# Reading a nanobody's interface with a DUF6907 protein

The target is a DUF6907 domain-containing protein from an unclassified Microbacterium.

Target sequence: MTLTNGRIDAPCPVWCTGDHDASKDRRLTHRSNPAAVAAVERRGRLEDGPSIAVTVDLIVGLEQSHSELWVWLGPEDDASRGMAISFESAQRLSRALAQTLESAQQS

Starting nanobody binder, numbered sequentially: QVQLVESGGGLVQAGDSLRLSCAASGRTSSTDSMGWFRQALGKEREFVAVIKLSSGKTYYTDSVKGRFTISRDNAKNTVYLQMNSLKPEDTAVYYCARGIFLIQGGKPVDYFTIYWGQGTQVTVSS

Structure prediction before any mutation:
Amino acid sequence: MTLTNGRIDAPCPVWCTGDHDASKDRRLTHRSNPAAVAAVERRGRLEDGPSIAVTVDLIVGLEQSHSELWVWLGPEDDASRGMAISFESAQRLSRALAQTLESAQQS
Amino acid sequence: QVQLVESGGGLVQAGDSLRLSCAASGRTSSTDSMGWFRQALGKEREFVAVIKLSSGKTYYTDSVKGRFTISRDNAKNTVYLQMNSLKPEDTAVYYCARGIFLIQGGKPVDYFTIYWGQGTQVTVSS
């Protein structure tokens, strides 16, 4: 494979929103419409007294660059607490979450 | 679908003030933010200011803190950018934007889905 012009010419995946004009980085990447999950987050440590519960939007979206597919997830108001994980890891996380929630429901 | 219409751009002198408006129409979501970007000739489009529509929380890039103020009028579906103490380096096309914006260190750093206005020119002469 040759690096003739530094541009990826592959067509957008079906999930890509097509927003490629805002910057050079956007021309080389694909991103989905994200899911925005309204959540109640407990902040503070249990030993610090009454817990603080705050509303936060958790963002889950697809990113692809150089044919590498990632899932980004994290709070919208603090991206430093987010992460990009491989698609396969996201599948495992999804299953683990479902199993954990089922255990909490007891039978 | 969302349509964004900017207004208020123009030619001003250094030190002047200018107020940009962006009216949104069409389908809206309370989880969105609105904001302003700018693009100077030959440069990449950069964040200026963001407001989260549900809470009214605001975030600014460092170069405009203390000079620019973003605000909202939910009844009019409109967001404003008050630009004070304008400098020649503020010269750019200003774009209104709406979408999911990511914050880090109190500043807007990225976004996922976004809708753009067509842009309004702001020119600040010395």
């Amino acid at each position: 494979m040759t690096l003739t012009n530094g541009r990826i010419d592959a067509p957008c995946p079906v999930w890509c929103t097509g927003d490629h004009d805002a910057s050079k980085d956007r021309r080389l990447t694909h991103r989905s419409n994200p899911a925005a999950v309204a959540a109640v987050e407990r902040r503070g440590r249990l030993e610090d007294g009454p817990s603080i519960a705050v509303t936060v939007d958790l963002i889950v979206g697809l990113e692809q660059s150089h044919s590498e597919l990632w899932v980004w997830l994290g709070p919208e108001d603090d991206a430093s607490r987010g992460m990009a994980i491989s698609f396969e890891s996201a599948q495992r996380l999804s299953r683990a979450l479902a199993q954990t929630l089922e255990s909490a429901q007891q039978s | 679908q969302v349509q964004l219409v900017e207004s208020g751009g123009g030619l001003v002198q250094a030190g002047d003030s200018l107020r940009l408006s962006c009216a949104a129409s069409g389908r809206t979501s309370s989880t969105d933010s609105m904001g302003w970007f700018r693009q100077a000739l030959g440069k990449e489009r950069e964040f200026v200011a963001v407001i989260k529509l549900s809470s009214g929380k605001t975030y600014y890039t460092d170069s405009v803190k203390g000079r620019f103020t973003i605000s909202r009028d939910n009844a009019k579906n409109t967001v404003y950018l008050q630009m004070n103490s304008l400098k020649p380096e503020d010269t750019a096309v200003y774009y209104c934007a709406r979408g999911i914006f990511l914050i880090q260190g109190g500043k807007p750093v990225d976004y996922f889905t976004i809708y753009w206005g067509q842009g309004t020119q702001v020119t600040v002469s010395s």

All structures and effects here are computed, not measured, with each outcome drawn from comparing predicted interfaces.

## The binder's loops and the target's Trp72

Q: Is the target predicted to be bound less tightly after the binder substitutions V109Y and F112Y?

A: Yes, less tightly, and the variant cannot be placed reliably. In the binder's CDR3 loop, Val109 only grazes the target's Ala79, while Phe112 rests against its Arg31, Pro34, Ile59, Gly61 and Trp72. A hydroxyl may suit that largely nonpolar patch poorly. The starting design remains the running best.

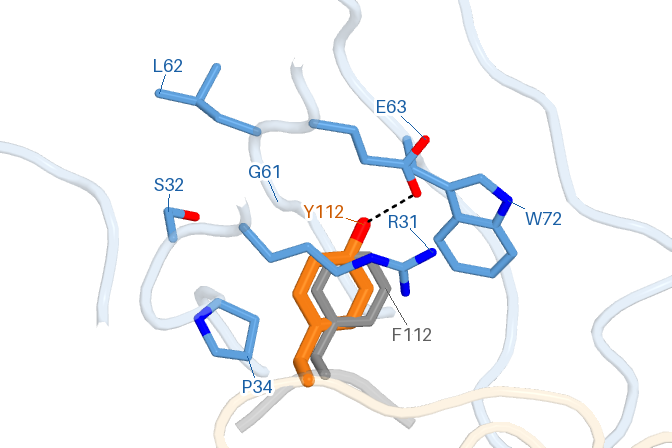
F112Y near the target's Arg31, Pro34 and Trp72, with the old side chain gray, the new one orange and target residues blue. Here and below, any dashes link polar atoms that lie close in one sampled model; the text follows the consensus of the predictions, so the two can differ.

Q: Is the predicted effect of T31Q and L102N on affinity positive, negative, or null?

A: Strongly negative, with no trustworthy pose. The binder's Thr31, in CDR1, lies against the target's Ala36, and Leu102, in CDR3, against its Trp72. Asparagine may be too polar to cover that ring well.

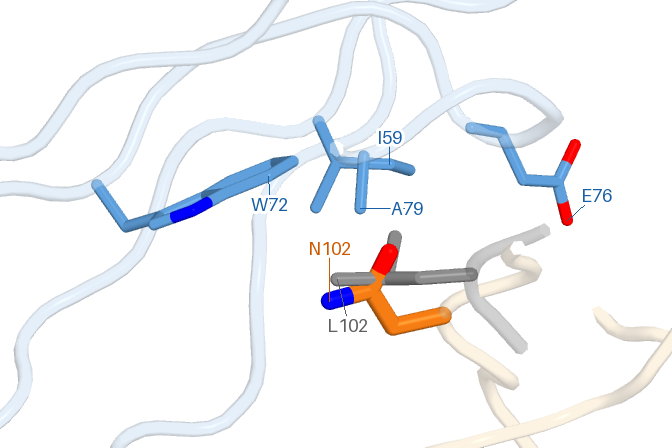
L102N beside the target's Ile59 and Trp72.

Q: Do F101L and T113Y improve predicted binding?

A: No, it gets much worse, and the pose is uncertain. In CDR3, Phe101 hardly reaches the target's Glu76, but Thr113 packs and hydrogen bonds with its Asn33. A bulky ring might disturb that polar contact.

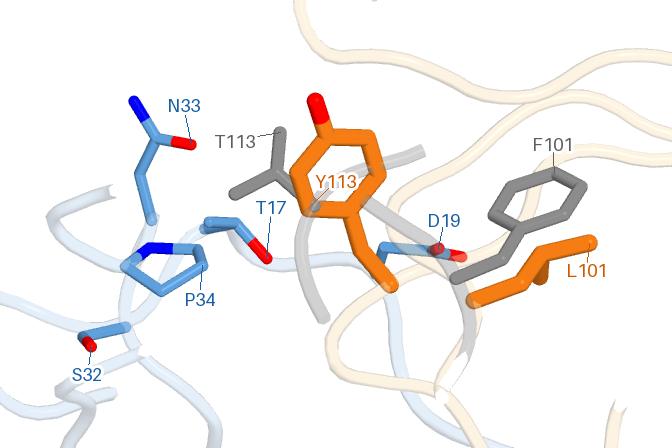
T113Y and F101L, with the target's Asp19, Asn33 and Pro34.

Q: Can you tell me whether L102Y and T113Q improve or worsen modelled binding?

A: They worsen it greatly. The pair alters the binder's contacts with the target's Trp72 and Asn33 at once. Glutamine can still hydrogen bond and tyrosine can cover a ring, but without a dependable pose the cause stays open.

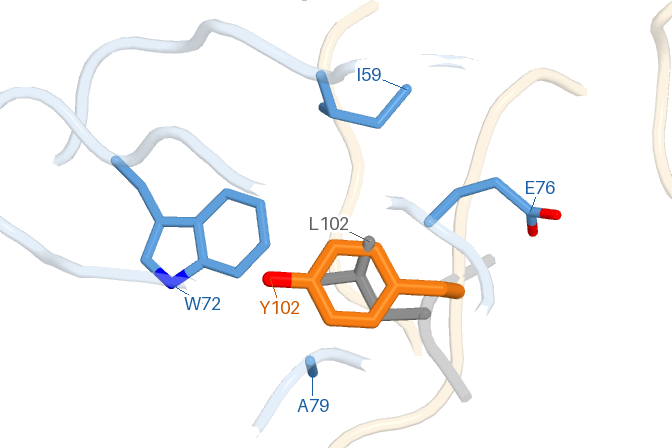
L102Y overlaid on the running best's pose, near the target's Ile59 and Trp72.

## CDR3 around the target's Arg31 and Pro34

Q: Should I worry about what I103Y and F112L do to predicted binding?

A: Yes, it falls sharply, and no reliable pose emerges. The binder's Ile103 pairs its backbone with those of the target's Glu76, Asp78 and Ala79, which tyrosine could also do in principle. Leucine at 112 lacks a broad, flat face, so it may cover the target's Pro34–Trp72 patch less well.

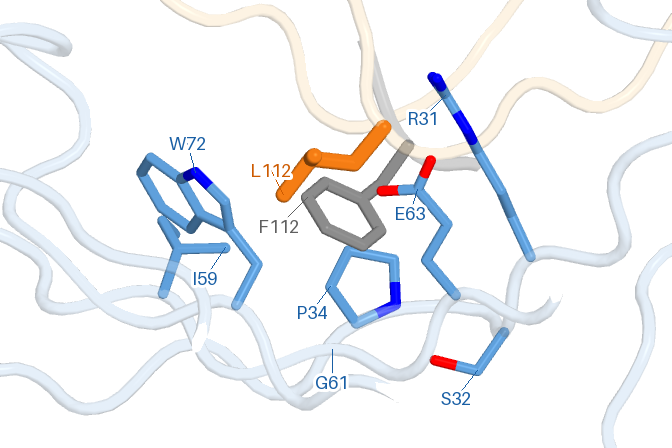
F112L among the target's Pro34, Ile59 and Trp72.

Q: Is the target expected to be bound less tightly after D110Q and F112R?

A: Yes, far less tightly, with the pose unresolved. The binder's Asp110 forms salt bridges with the target's Arg26 and Arg31, which neutral glutamine cannot do. Arginine at 112 would also bring positive charge to a mostly nonpolar site beside the target's Arg31.

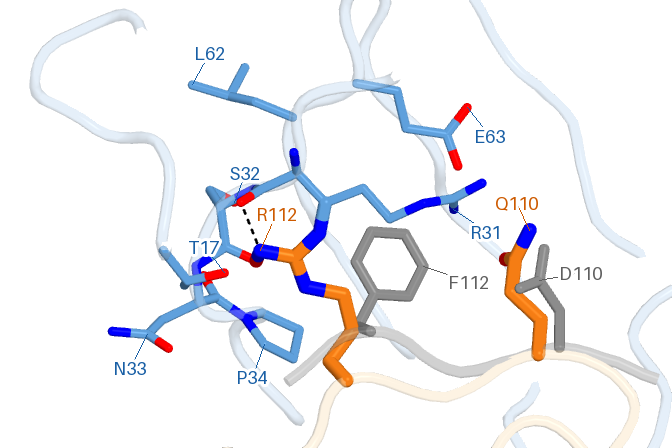
F112R and D110Q, with the target's Arg31, Pro34 and Glu63.

Q: Is the modelled effect of F112W and T113R on affinity positive, negative, or null?

A: Positive, and this variant becomes the running best. Trp112 keeps most of phenylalanine's partners but trades the target's Ile59 for Leu62, while the binder's Leu102 takes up Ile59. Arg113 retains a hydrogen bond to the target's Asn33. The larger ring may fill the patch better, outweighing a few contacts lost elsewhere, though either substitution could be responsible.

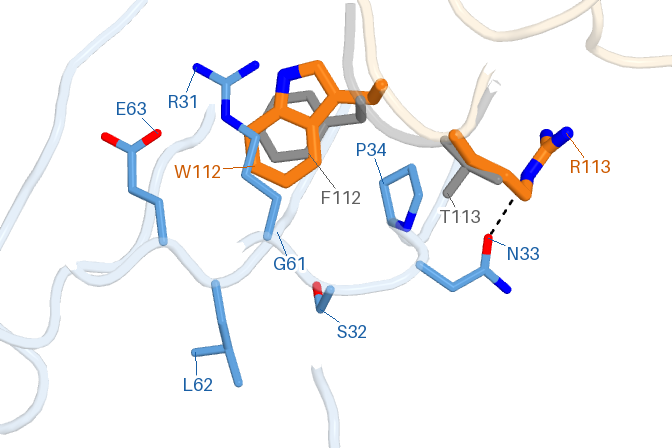
F112W and T113R beside the target's Arg31, Asn33, Pro34 and Leu62.

Q: Do T31R and L102S make for better predicted binding?

A: No, it is worse. The binder's new Arg31 gains a salt bridge with the target's Asp57. Ser102, however, barely reaches the target, whereas leucine packed against its Ile59, Trp72 and Glu76. Losing that packing probably costs more than the salt bridge returns.

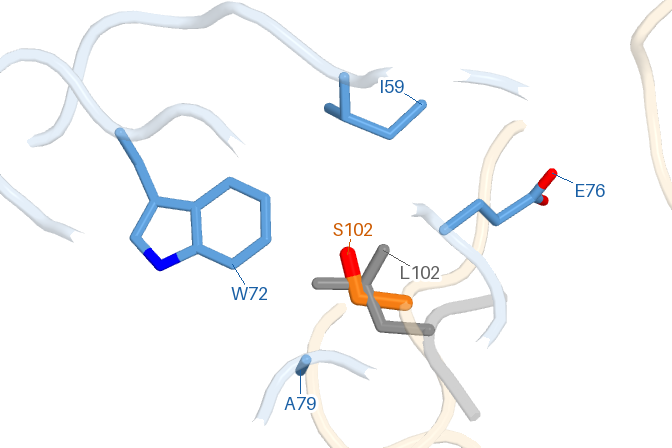
L102S near the target's Ile59, Trp72 and Glu76.

Q: Do S33G and R113F improve or worsen modelled binding?

A: They worsen it severely, leaving the pose in doubt. The binder's Ser33, in CDR1, only brushes the target's Glu76, though glycine could loosen the loop. Phenylalanine's side chain cannot replace Arg113's hydrogen bond to the target's Asn33.

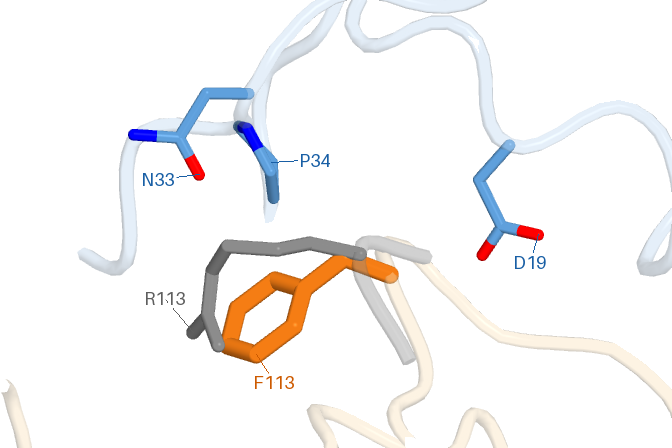
R113F overlaid on the running best's pose, near the target's Asp19 and Asn33.

## The two ends of CDR3

Q: Should I worry about predicted binding after I100M and F101H?

A: Yes, it drops steeply, and the complex has no dependable arrangement. The binder's Ile100 rests on the target's Ile59, where flexible methionine may fit less snugly. Phe101 scarcely meets the target but could help shape CDR3.

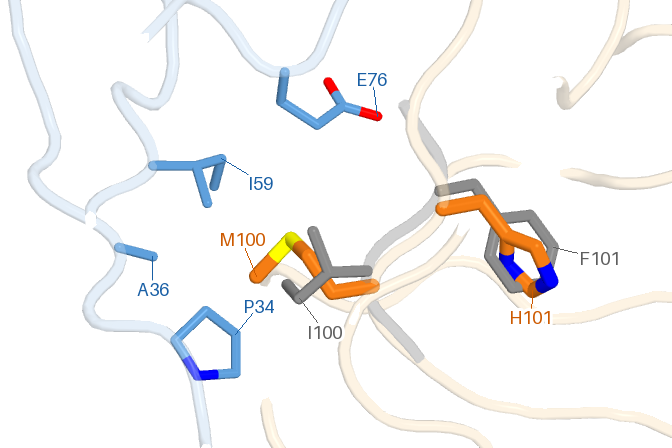
I100M and F101H, with the target's Pro34, Ile59 and Glu76.

Q: Is the target predicted to be bound less tightly after Y111F and I114T?

A: No, more tightly, and both enter the running best. Phe111 keeps a backbone hydrogen bond to the target's Arg31 and adds one to Arg26. Thr114 makes a backbone hydrogen bond with the target's Asp19, which isoleucine only grazed, and the binder's Ile100 packs against the target's Pro34. Since the new bonds involve backbone, the substitutions may help by settling the loop.

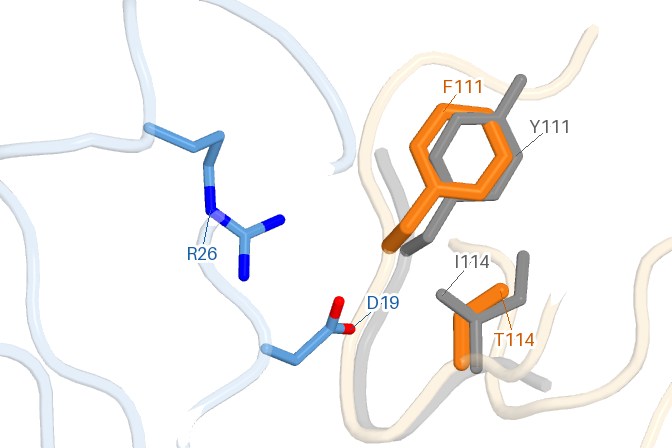
Y111F and I114T near the target's Asp19 and Arg26.

Q: Is the computed effect of F101W and R113D on affinity positive, negative, or null?

A: Strongly negative. Trp101 stays as marginal to the target's Glu76 as phenylalanine was. Asp113 gives up the hydrogen bond to the target's Asn33 and sits close to its Asp19, so repulsion is a plausible cause. The binder's Ile100 also loses the target's Ile59.

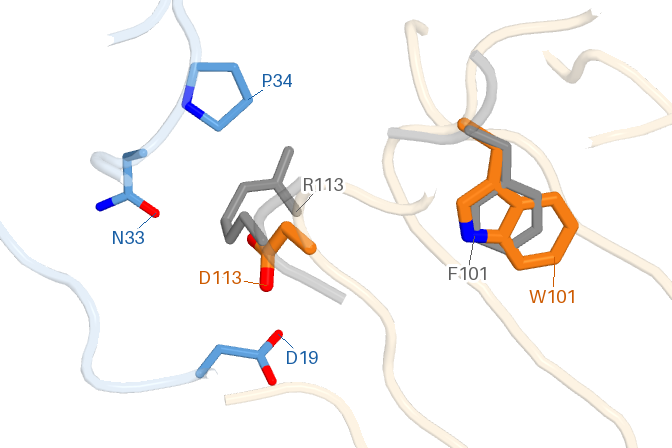
R113D and F101W, with the target's Asp19, Asn33 and Pro34.

Q: Do Q104D and W112E improve predicted binding?

A: No, it is far worse, and the variant cannot be positioned with confidence. Glutamate at 112 replaces the binder's main packing ring with a charge. Gln104 lies against the target's Ser80, so aspartate there might be repelled by the target's nearby acidic loop, Glu76 to Asp78.

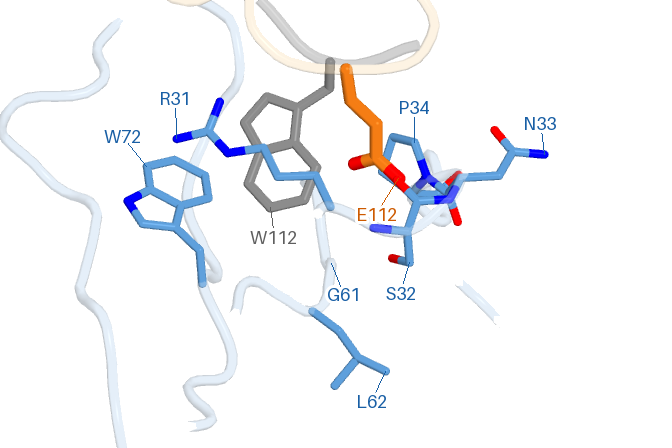
W112E overlaid on the running best's pose, among the target's Arg31, Pro34 and Trp72.

## The target's acidic loops and their surroundings

Q: Can you tell me whether T31S and T114D improve or worsen modelled binding?

A: They worsen it. The binder's Ser31 loses threonine's hold on the target's Ala36. Asp114 drops the backbone hydrogen bond to the target's Asp19 and merely skims its Asn33 and Pro34, perhaps because the two aspartates avoid each other.

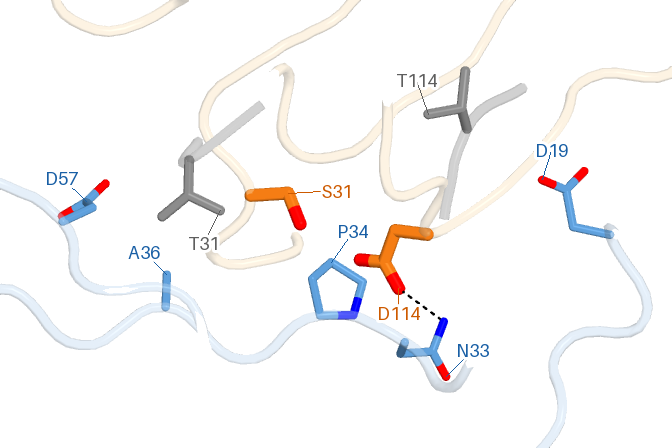
T31S and T114D, with the target's Asp19, Asn33 and Ala36.

Q: Should I worry about what T31S and I103W do to predicted binding?

A: No, it improves, giving a new running best. Trp103 preserves the backbone pairing with the target's Glu76, Asp78 and Ala79, and packs against Glu76 as well as Asp77. The binder's Ser31 makes only faint contact, so the wider ring is the likelier contributor, although it is never tested alone.

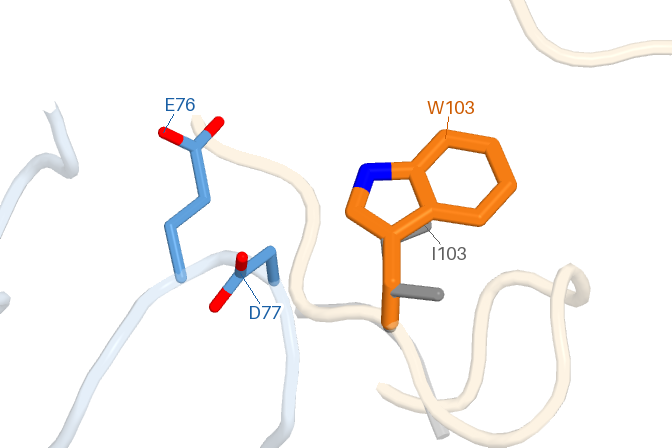
I103W beside the target's Glu76 and Asp77.

Q: Is the target expected to be bound less tightly after L102T and D110E?

A: Yes, much less tightly. Thr102 hydrogen bonds to the target's backbone at Glu76 and Ala79 but abandons its Ile59 and Trp72. Glu110 loses the salt bridge with the target's Arg31 and ends up near its Asp21, a like charge. Keeping an acid is apparently no guarantee of keeping its partner.

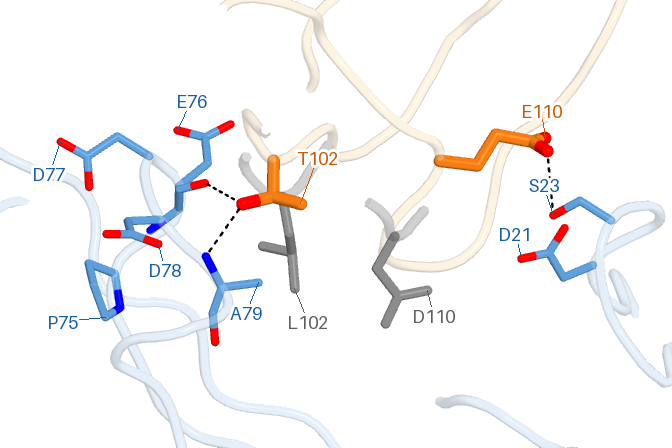
L102T and D110E, with the target's Asp21, Glu76 and Ala79.

Q: Is the predicted effect of W103I and W112F on affinity positive, negative, or null?

A: Strongly negative. Both restore starting residues. Ile103 loses packing against the target's Glu76 and the backbone bond to its Asp78, while Phe112 swaps the target's Leu62 for Ile59. This supports the two tryptophans as a pair without separating their contributions.

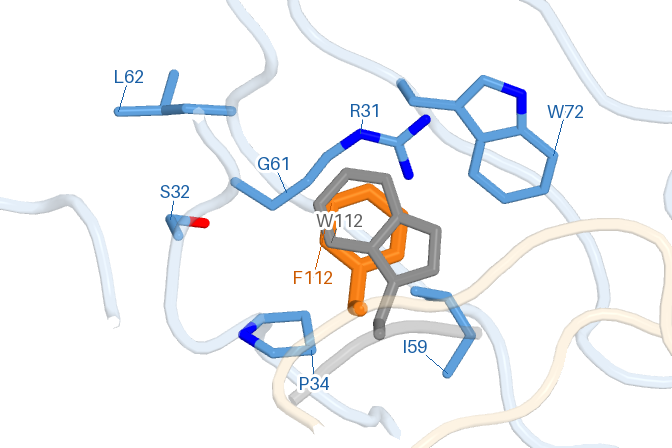
W112F among the target's Pro34, Ile59, Leu62 and Trp72.

Q: Do F111A and R113M make for better modelled binding?

A: No, it is much worse. Ala111 keeps the backbone hydrogen bond to the target's Arg31, so these contacts reveal no cost of removing the ring. Met113 leaves the target's Thr17 and Asn33 for a backbone bond with Asp19, while the binder's Thr114 shifts from Asp19 to Asn33. Arginine's charge may suit this acidic neighborhood better.

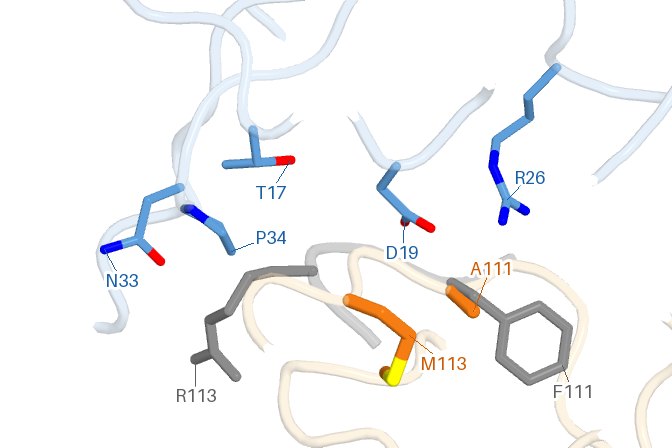
R113M and F111A, with the target's Thr17, Asp19, Arg26 and Asn33.

## What the target wants from a binder

The overall best carries T31S, I103W, Y111F, F112W, T113R and I114T. Its interface is confidently modelled, and it is predicted to bind far better than the starting design.

Final sequence: QVQLVESGGGLVQAGDSLRLSCAASGRTSSSDSMGWFRQALGKEREFVAVIKLSSGKTYYTDSVKGRFTISRDNAKNTVYLQMNSLKPEDTAVYYCARGIFLWQGGKPVDFWRTYWGQGTQVTVSS

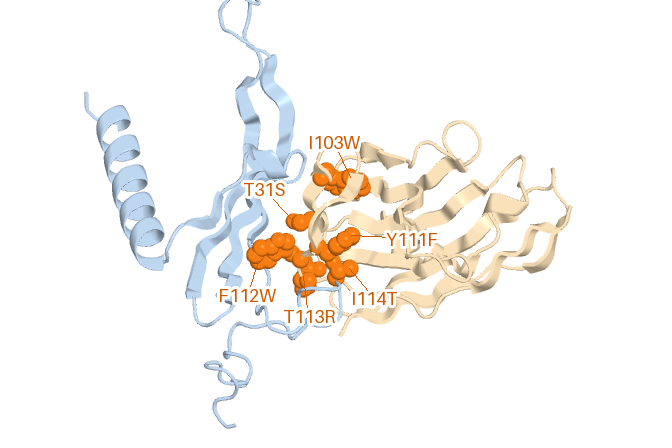
The final complex, with the target pale blue, the binder pale orange and side chains that differ from the start as orange spheres.

Every variant pairs two substitutions, so single-position preferences are inferences. The predictions favor a nonpolar CDR3 core: Trp112 across the target's Pro34, Leu62 and Trp72, with Leu102 and Ile100 covering its Ile59. They also favor Trp103 along the target's Glu76–Ala79 stretch, where the two backbones pair and the ring adds packing.

Around that core, they favor Asp110 and Phe111 at the target's Arg31, Arg113 at its Asn33, and small, neutral Thr114 at its Asp19. The binder's Lys52, in CDR2 and never varied, forms salt bridges with the target's Asp57 and Glu76.

The predictions argue against polar residues at binder position 102, smaller or charged ones at 112, removing or lengthening the acid at 110, and placing acids at 113 or 114 near the target's Asp19.